The starting design was a 126-residue nanobody that sat with all three CDR loops against a largely β-stranded face of its target, a cold-shock domain (CSD) protein. All structures and binding effects described here were computed rather than measured, and may be mistaken.

Target sequence: MIKGTCKWFNATKGYGFIAVEGEDDVFVHISEVQKCGITLEEGAVVTFEKQVGNNGKQSACNLALAE

Starting nanobody sequence: QVQLVESGGGLVQAGGSLRLSCAASGRFSFIITDGWYRQAPGKQRELVAAIYFDGTTIYGDFVKGRFTISRGNAKNTVYLQMNSLSVEDTAVYYCAADVYLRGRTDYNFDSIYDYWGQGTQVTVSS

Predicted starting complex, target first:
């Protein structure tokens, strides 16, 4: 479980990035945002897990808004 | 600052195959999204395929499994393999991309993609 802050998210482009203290930004695809039924906006604090795709790249999954 | 160059277009017989390539060059850390769009005369530009940073792919409804978008082993190259071509696939095909540039804050939220190529003509003869 990783805590981060949405750096920006663009629904038209279909992706965004989550900032994590001391680490590189984490890519998030719109499908992961839709799965948890939230609206992800700049500044939102979230918890998530990293997953490795078929191409070896890391991305966010199991998103939730943090309190 | 980023240039996209399409290649691989041309004339092909109906039922045939064609592979389009798009090479990206310029200043950026990595490509976030690559896409292929097409536009036939008198029609609106429409999505053919897109591939995201995490490998997720999407296709336009008309593709119906005939085309495959992929990234090559060569740096910053995306391919569109087009099989079972028909006359209705005749169009100019455009490569498009979003790139990640460290320190950039002006990602264009009004546009699907930041950069577009000049286009390559695909003509399918009957």
């Amino acid at each position: 479980m990783i805590k981060g802050t949405c750096k920006w998210f663009n629904a038209t482009k279909g992706y965004g990035f989550i900032a994590v203290e001391g680490e590189d930004d984490v890519f998030v695809h719109i499908s992961e945002v839709q799965k948890c039924g939230i609206t992800l906006e700049e500044g939102a604090v979230v918890t998530f897990e990293k997953q490795v795709g078929n191409n070896g790249k890391q991305s966010a999954c199991n998103l939730a808004l943090a309190e | 600052q980023v240039q996209l160059v399409e290649s691989g277009g041309g004339l092909v017989q109906a039922g045939g195959s064609l592979r389009l390539s798009c090479a990206a060059s310029g200043r950026f850390s990595f490509i976030i999204t690559d896409g292929w769009y097409r536009q036939a005369p008198g029609k609106q530009r429409e999505l053919v395929a897109a591939i995201y940073f995490d490998g997720t792919t999407i296709y336009g409804d008309f593709v119906k499994g005939r085309f495959t978008i992929s990234r090559g082993n060569a740096k910053n190259t995306v391919y569109l393999q087009m099989n079972s071509l028909s006359v209705e696939d005749t169009a100019v095909y455009y490569c498009a991309a979003d790139v990640y540039l460290r320190g950039r804050t002006d990602y264009n939220f009004d546009s699907i993609y930041d950069y577009w190529g000049q286009g390559t003509q695909v003509t399918v003869s009957s």

Residues are numbered sequentially along each chain, without an antibody scheme. In CDR1, I32 lay against the target's aromatic Y15, F17 and F27. CDR2 covered target F27 and H29, with Y52 touching both. In CDR3, Y100 met target F17 and D25, Y107 and F109 rested on target W8, and D98 and D114 formed salt bridges with target K13. Each round edited the current lead, the best design up to that point.

In round 1, F53→V in CDR2 made for a better predicted binder and was carried forward. Valine kept the phenylalanine's packing against target F27 and K57, although a backbone hydrogen bond to target N55 was lost. Binder F30 also came to rest on K57. A compact hydrophobic side chain apparently sufficed here, and may have let the neighbouring loops settle differently.

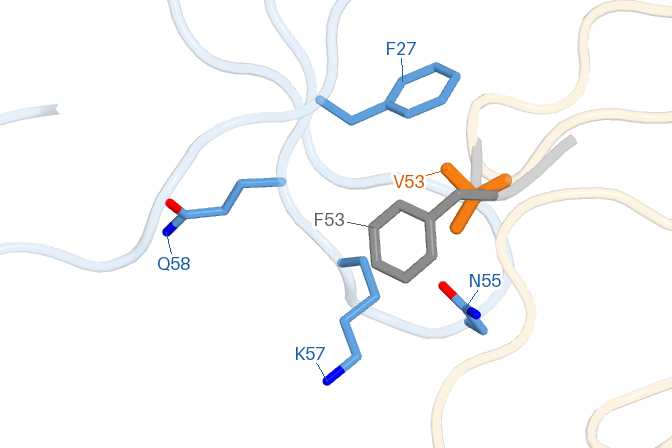
F53→V beside target F27, N55, K57 and Q58, with the old side chain in gray, the new one in orange and target residues in blue. These views use one predicted model apiece and draw its polar contacts as dashes; a bond that most other predictions lack is treated as absent in the text.

Round 2 introduced I112→P in CDR3. By the model's reckoning this variant was a stronger binder, and it became the current lead. Isoleucine had leaned on target W8, whereas proline only grazed target T12 and K13, and binder Y107 gained contact with K13. Since proline restricts the backbone, the benefit plausibly came from the shape of the loop.

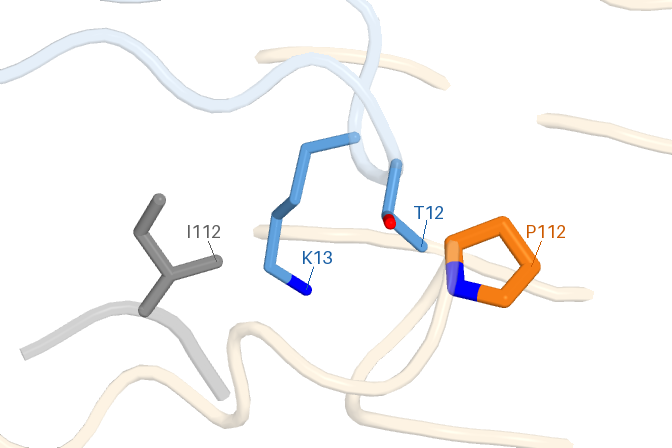
I112→P near target T12 and K13, with the old binder laid onto the new pose.

With Y113→F in round 3, predicted binding strength seemed level with that of the current lead, which was retained. Either ring at this CDR3 position only brushed target K13, suggesting that the tyrosine hydroxyl did little at the interface.

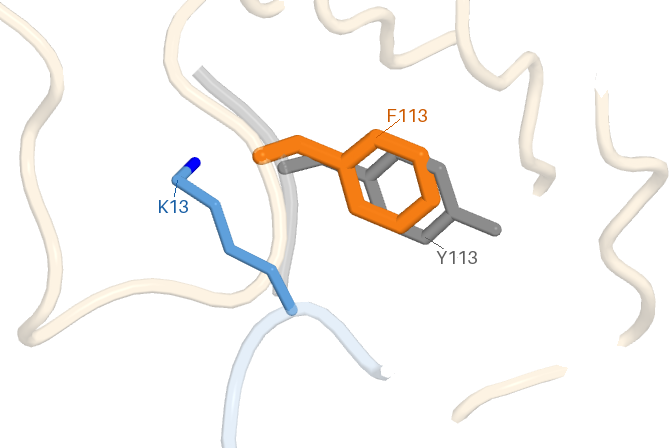
Y113→F beside target K13.

Round 4 paired G55→D in CDR2 with D98→P in CDR3, giving what was predicted to be a far worse binder. The variant could not be placed reliably on the target. Glycine had scarcely reached target N54, but D98 had formed a salt bridge with target K13 and a hydrogen bond with target Y15. Proline's side chain can supply neither, a likely cost, though the two edits were not separated.

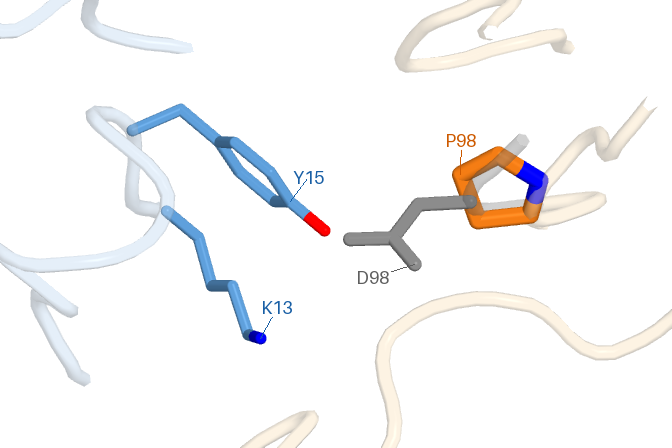
D98→P with target K13 and Y15.

In round 5, I32→W in CDR1 with Y107→L and P112→S in CDR3 made for a much poorer modelled binder, with no dependable bound structure. Tryptophan may have been too bulky for the isoleucine's place among target Y15, F17 and F27. The variant also gave up the proline and a ring that had touched target W8 and K13, so no single edit could be blamed.

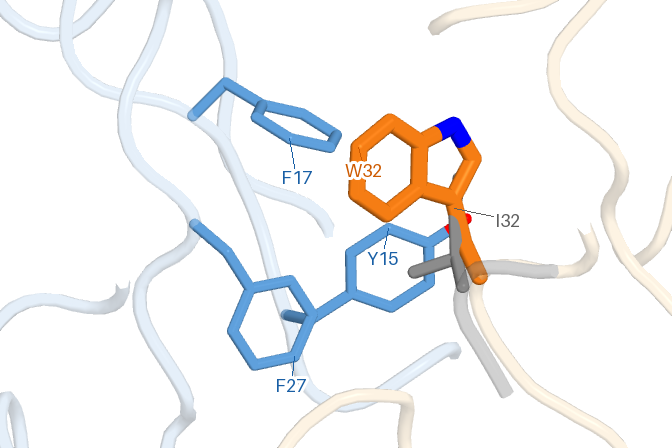
I32→W with target Y15, F17 and F27.

Round 6 combined T33→A and D34→M in CDR1, and the model judged the variant about as good a binder as the current lead, which stayed in place. Alanine lost the threonine's contact with target Y15, while neither residue at position 34 engaged the target consistently. The threonine contact therefore looked dispensable.

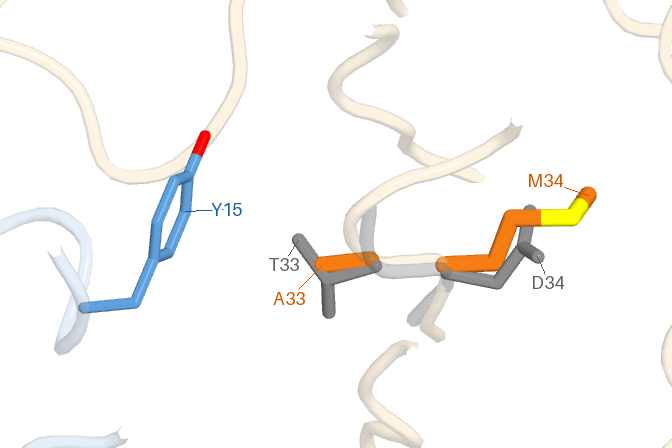
T33→A and D34→M with target Y15.

For F30→D in CDR1 with F109→Y in CDR3, in round 7, computed binding strength seemed lower than for the current lead. Aspartate still lay against target K57. Tyrosine, however, kept only the contact with target K13, losing the phenylalanine's packing on target W8 and N10 and its backbone hydrogen bond to N10. Binder P112 gained contact with target T12, but binder N108 lost its backbone bond to K13. CDR3 appeared to have shifted, though either edit could have contributed.

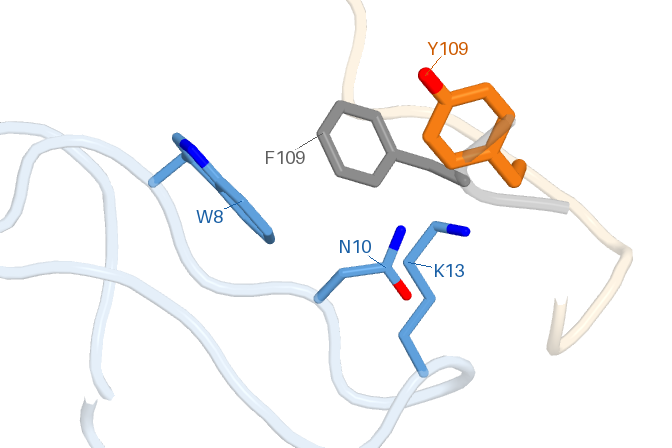
F109→Y with target W8, N10 and K13.

Round 8 brought V53→S and T56→S in CDR2 together with Y113→W, and the prediction was a worse binder. S53 kept target F27 and the current lead's backbone bond with target N54, but traded packing on target K57 for a hydrogen bond to target N55. S56 still met target H29, and W113 remained marginal. New contacts elsewhere, including binder F30 with target F17, did not make up the difference.

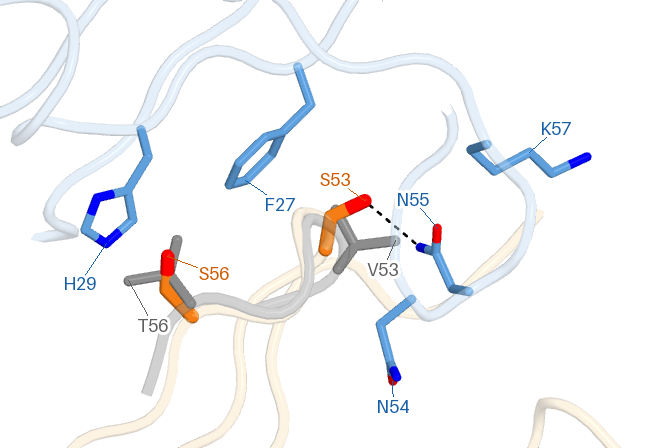
V53→S and T56→S with target F27, H29, N54, N55 and K57.

In round 9, F30→L alone made for a worse predicted binder against the target. Leucine rested on target K57 just as phenylalanine had. A flat ring might cover the lysine's aliphatic stem better, but the contacts themselves did not explain the decline.

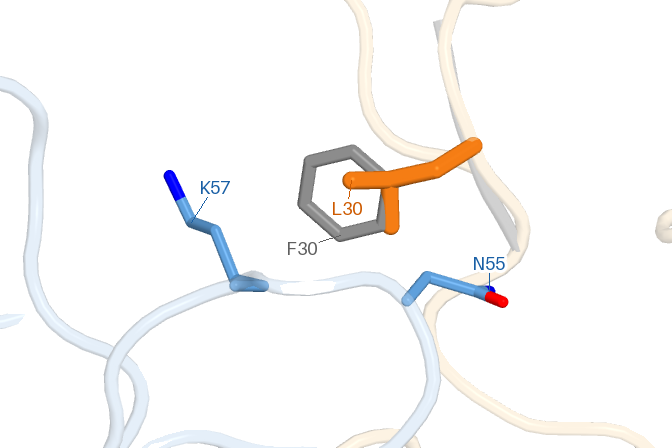
F30→L with target N55 and K57.

Round 10 tested Y113→W by itself, and by the model's reckoning it bound more weakly than the current lead. Tryptophan, like tyrosine, hardly reached target K13, so the contacts offered no cause. As phenylalanine had been tolerated, the larger ring may have fitted the loop poorly, which could also account for some of the loss in round 8.

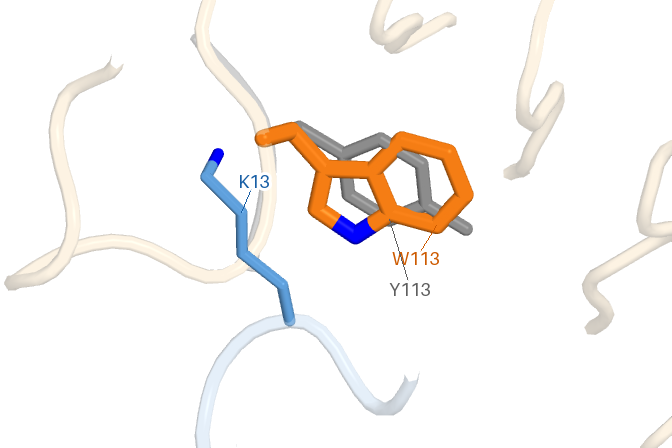
Y113→W beside target K13.

With D54→M in CDR2 and D110→S and P112→Q in CDR3, in round 11, predicted binding strength fell far below that of the current lead. Methionine extended beyond target F27 to H29 and S59, while binder T56 lost its hold on H29. Position 110 stayed peripheral, and Q112 gained a backbone hydrogen bond to target K13. Displacing T56 or removing the proline may have outweighed these additions.

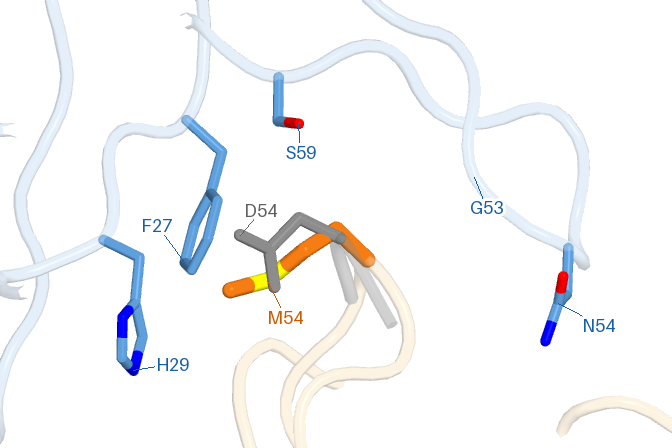
D54→M with target F27, H29, G53, N54 and S59.

Round 12 made the single CDR3 edit D114→W, which was expected to bind far worse. The salt bridge to target K13 disappeared, and tryptophan found no lasting contact in its place. Binder Y107 and N108 also lost their contacts with that lysine. The aspartate thus appeared both to pair with the charge and to help gather the loop around it.

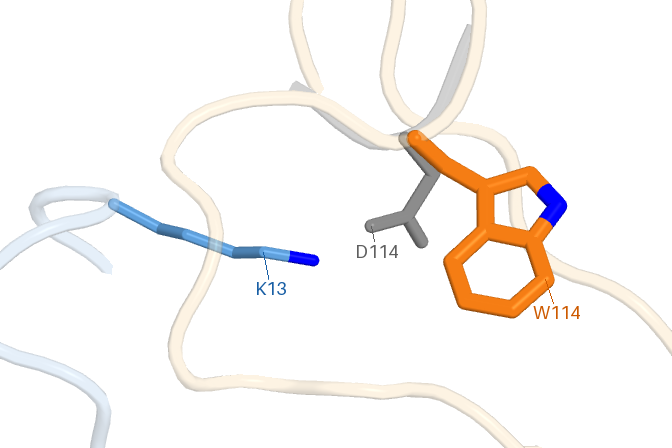
D114→W beside target K13.

In round 13, V53→S, F109→Y and Y113→F together left predicted binding essentially unchanged, and none was adopted. Serine again exchanged packing on target K57 for a hydrogen bond to target N55, and F113 stayed at the margin. This time Y109 preserved the phenylalanine's contacts with target W8, N10 and K13, so the losses of round 7 were not an inevitable effect of the added hydroxyl.

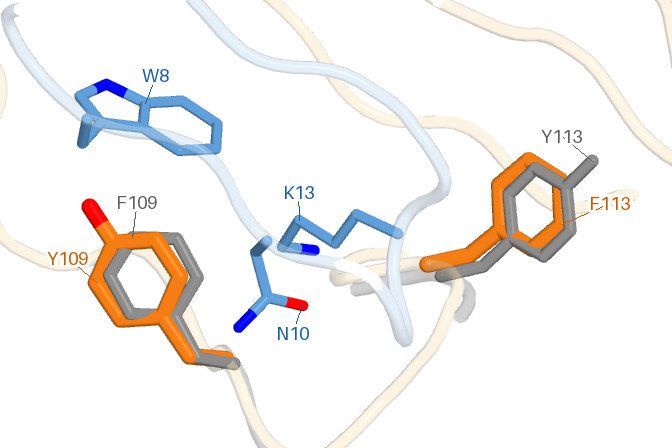
F109→Y and Y113→F with target W8, N10 and K13.

Round 14 combined D54→I, P112→W and D114→K, a variant the model rated far weaker than the current lead. No trustworthy pose emerged from which to read new contacts. Lysine put a positive charge where aspartate had paired with target K13, making repulsion a reasonable suspicion. The changes beside target F27 and at the proline could also have mattered.

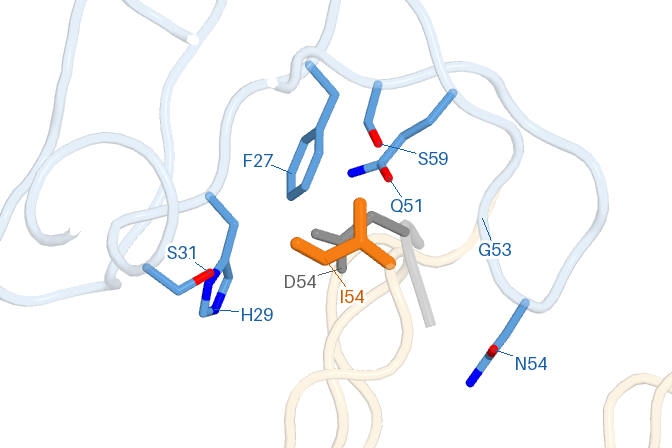
D54→I with target F27, H29, S31, Q51, G53, N54 and S59.

For T33→A with Y113→F, in round 15, modelled binding strength seemed higher than for the current lead, and both edits were carried forward. Alanine gave up the contact with target Y15, and phenylalanine still only skimmed target K13. Each edit removed a hydroxyl, and each had previously appeared in neutral variants. The contacts did not reveal why this pairing helped.

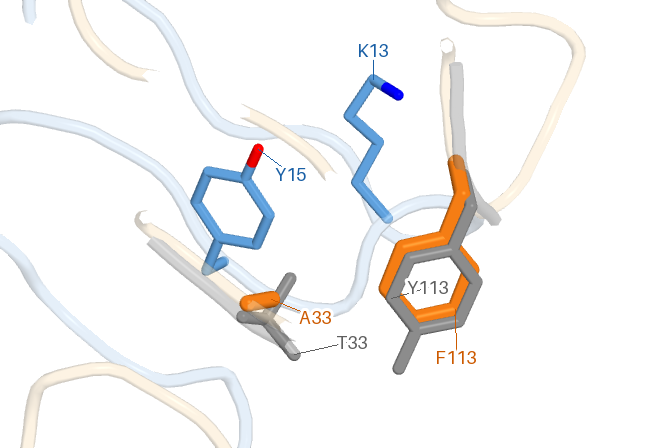
T33→A and Y113→F with target K13 and Y15.

Round 16 added S29→R and F30→L in CDR1 and L101→D in CDR3. The prediction was a better binder, which became the current lead. Where serine had made no stable contact, arginine formed a salt bridge with target D24, despite lying near the like charge of target K57. L30 stayed on K57, and position 101 remained uninvolved. Binder Y100 gained a hydrogen bond to D24 and packing on target D25, and binder V53 regained a backbone bond with target N54. Closer engagement of the acidic loop was a plausible cause, while F30→L, unfavourable alone earlier, may simply have been carried along.

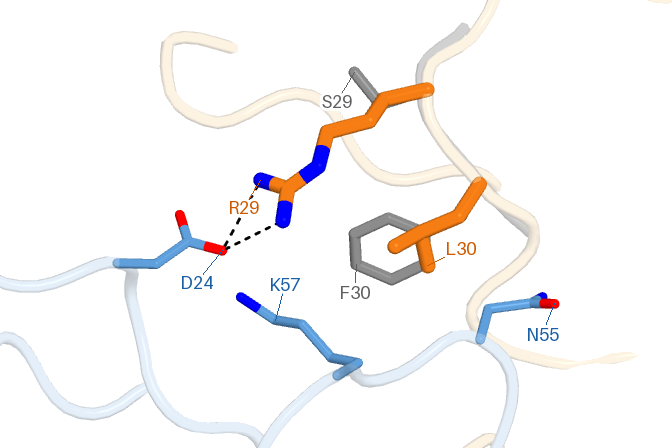
F30→L and S29→R with target D24, N55 and K57.

In round 17, D54→Q made for a worse computed binder. Like methionine before it, glutamine reached past target F27 to H29 and S59. The backbone of binder V53 switched its hydrogen bond from target N54 to N55, and binder Y100 lost its bond to target D24. A longer, uncharged side chain seemed to gain local contact at the expense of the fit elsewhere.

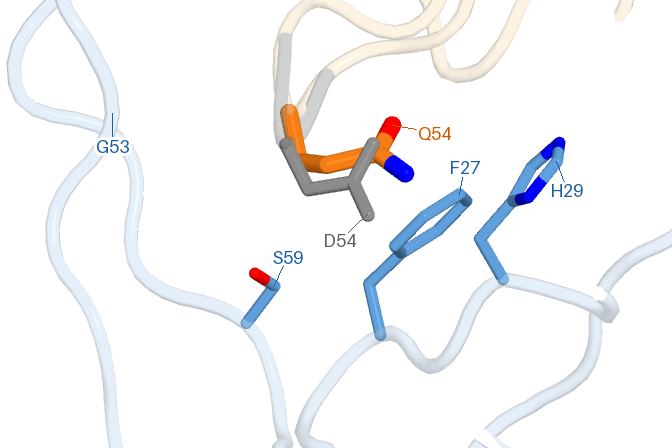
D54→Q with target F27, H29, G53 and S59.

Round 18 tried D114→E, which the model reckoned a weaker binder than the current lead. Glutamate kept the negative charge yet lost the salt bridge, making only glancing contact with target K13. A new contact between binder R102 and target D24 did not compensate. The pairing apparently depended on side-chain length as well as charge.

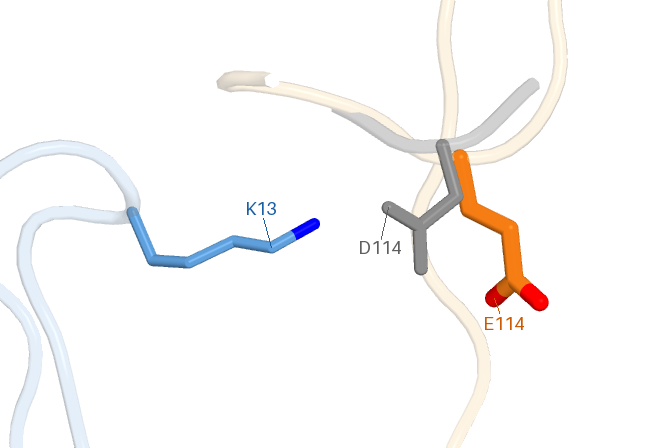
D114→E beside target K13.

With F109→Y and P112→I in round 19, predicted binding strength seemed far lower than for the current lead. Tyrosine kept the packing on target W8 and N10, and the restored isoleucine, like proline, only grazed target T12 and K13. Binder D98, however, no longer packed against K13. So small a change hardly explained the size of the drop, although the result agreed with a role for proline in shaping CDR3.

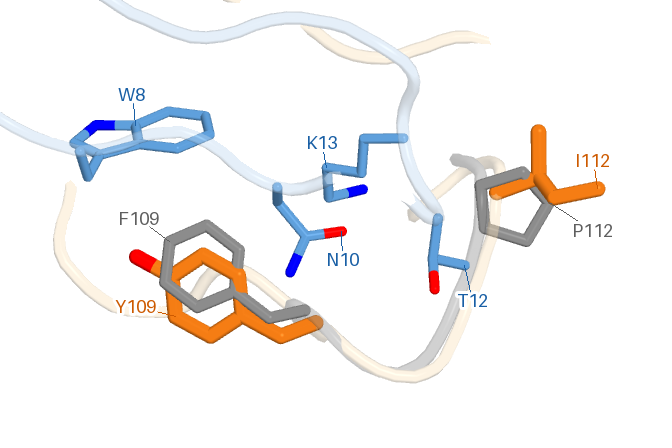
F109→Y and P112→I with target W8, N10, T12 and K13.

The best design overall came from round 16 and carried S29→R, F30→L, T33→A, F53→V, L101→D, I112→P and Y113→F. It was predicted to bind far better than the starting design, with a confidently modelled interface.

Final nanobody sequence: QVQLVESGGGLVQAGGSLRLSCAASGRFRLIIADGWYRQAPGKQRELVAAIYVDGTTIYGDFVKGRFTISRGNAKNTVYLQMNSLSVEDTAVYYCAADVYDRGRTDYNFDSPFDYWGQGTQVTVSS

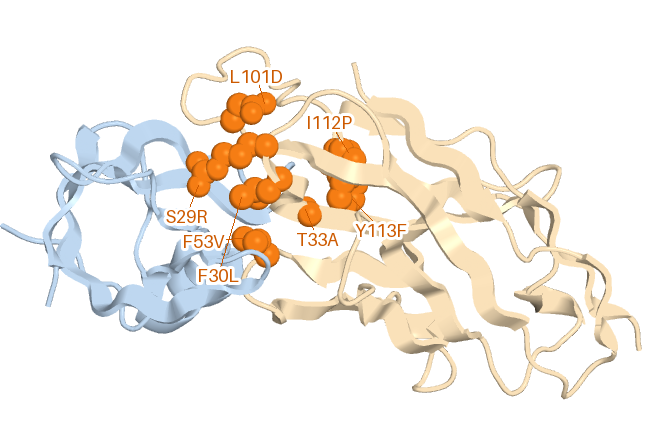
The whole final complex, with the target in pale blue, the binder in pale orange and side chains that differ from the start as orange spheres.

Taken together, the predictions favoured a binder that covered the target's exposed aromatic residues and paired with the charges beside them. Binder I32, Y52 and Y100 supplied hydrophobic and aromatic surface for the patch formed by target Y15, F17 and F27, while binder Y107 and F109 covered target W8. None of these was edited alone, so their importance was inferred mainly from the structures. Target K13 was held by binder D98 and D114, and position 114 preferred aspartate even to glutamate. Single edits also supported a compact valine at binder position 53, aspartate at 54 and proline at 112. Arginine at 29, facing target D24, and alanine at 33 with phenylalanine at 113 were favoured only in combinations.

The predictions disfavoured tryptophan at binder position 113 and every variant that replaced D54, D98, P112 or D114, although many of those carried other edits as well. Additional contacts were no assurance of better predicted binding, particularly when they disturbed interactions already in place.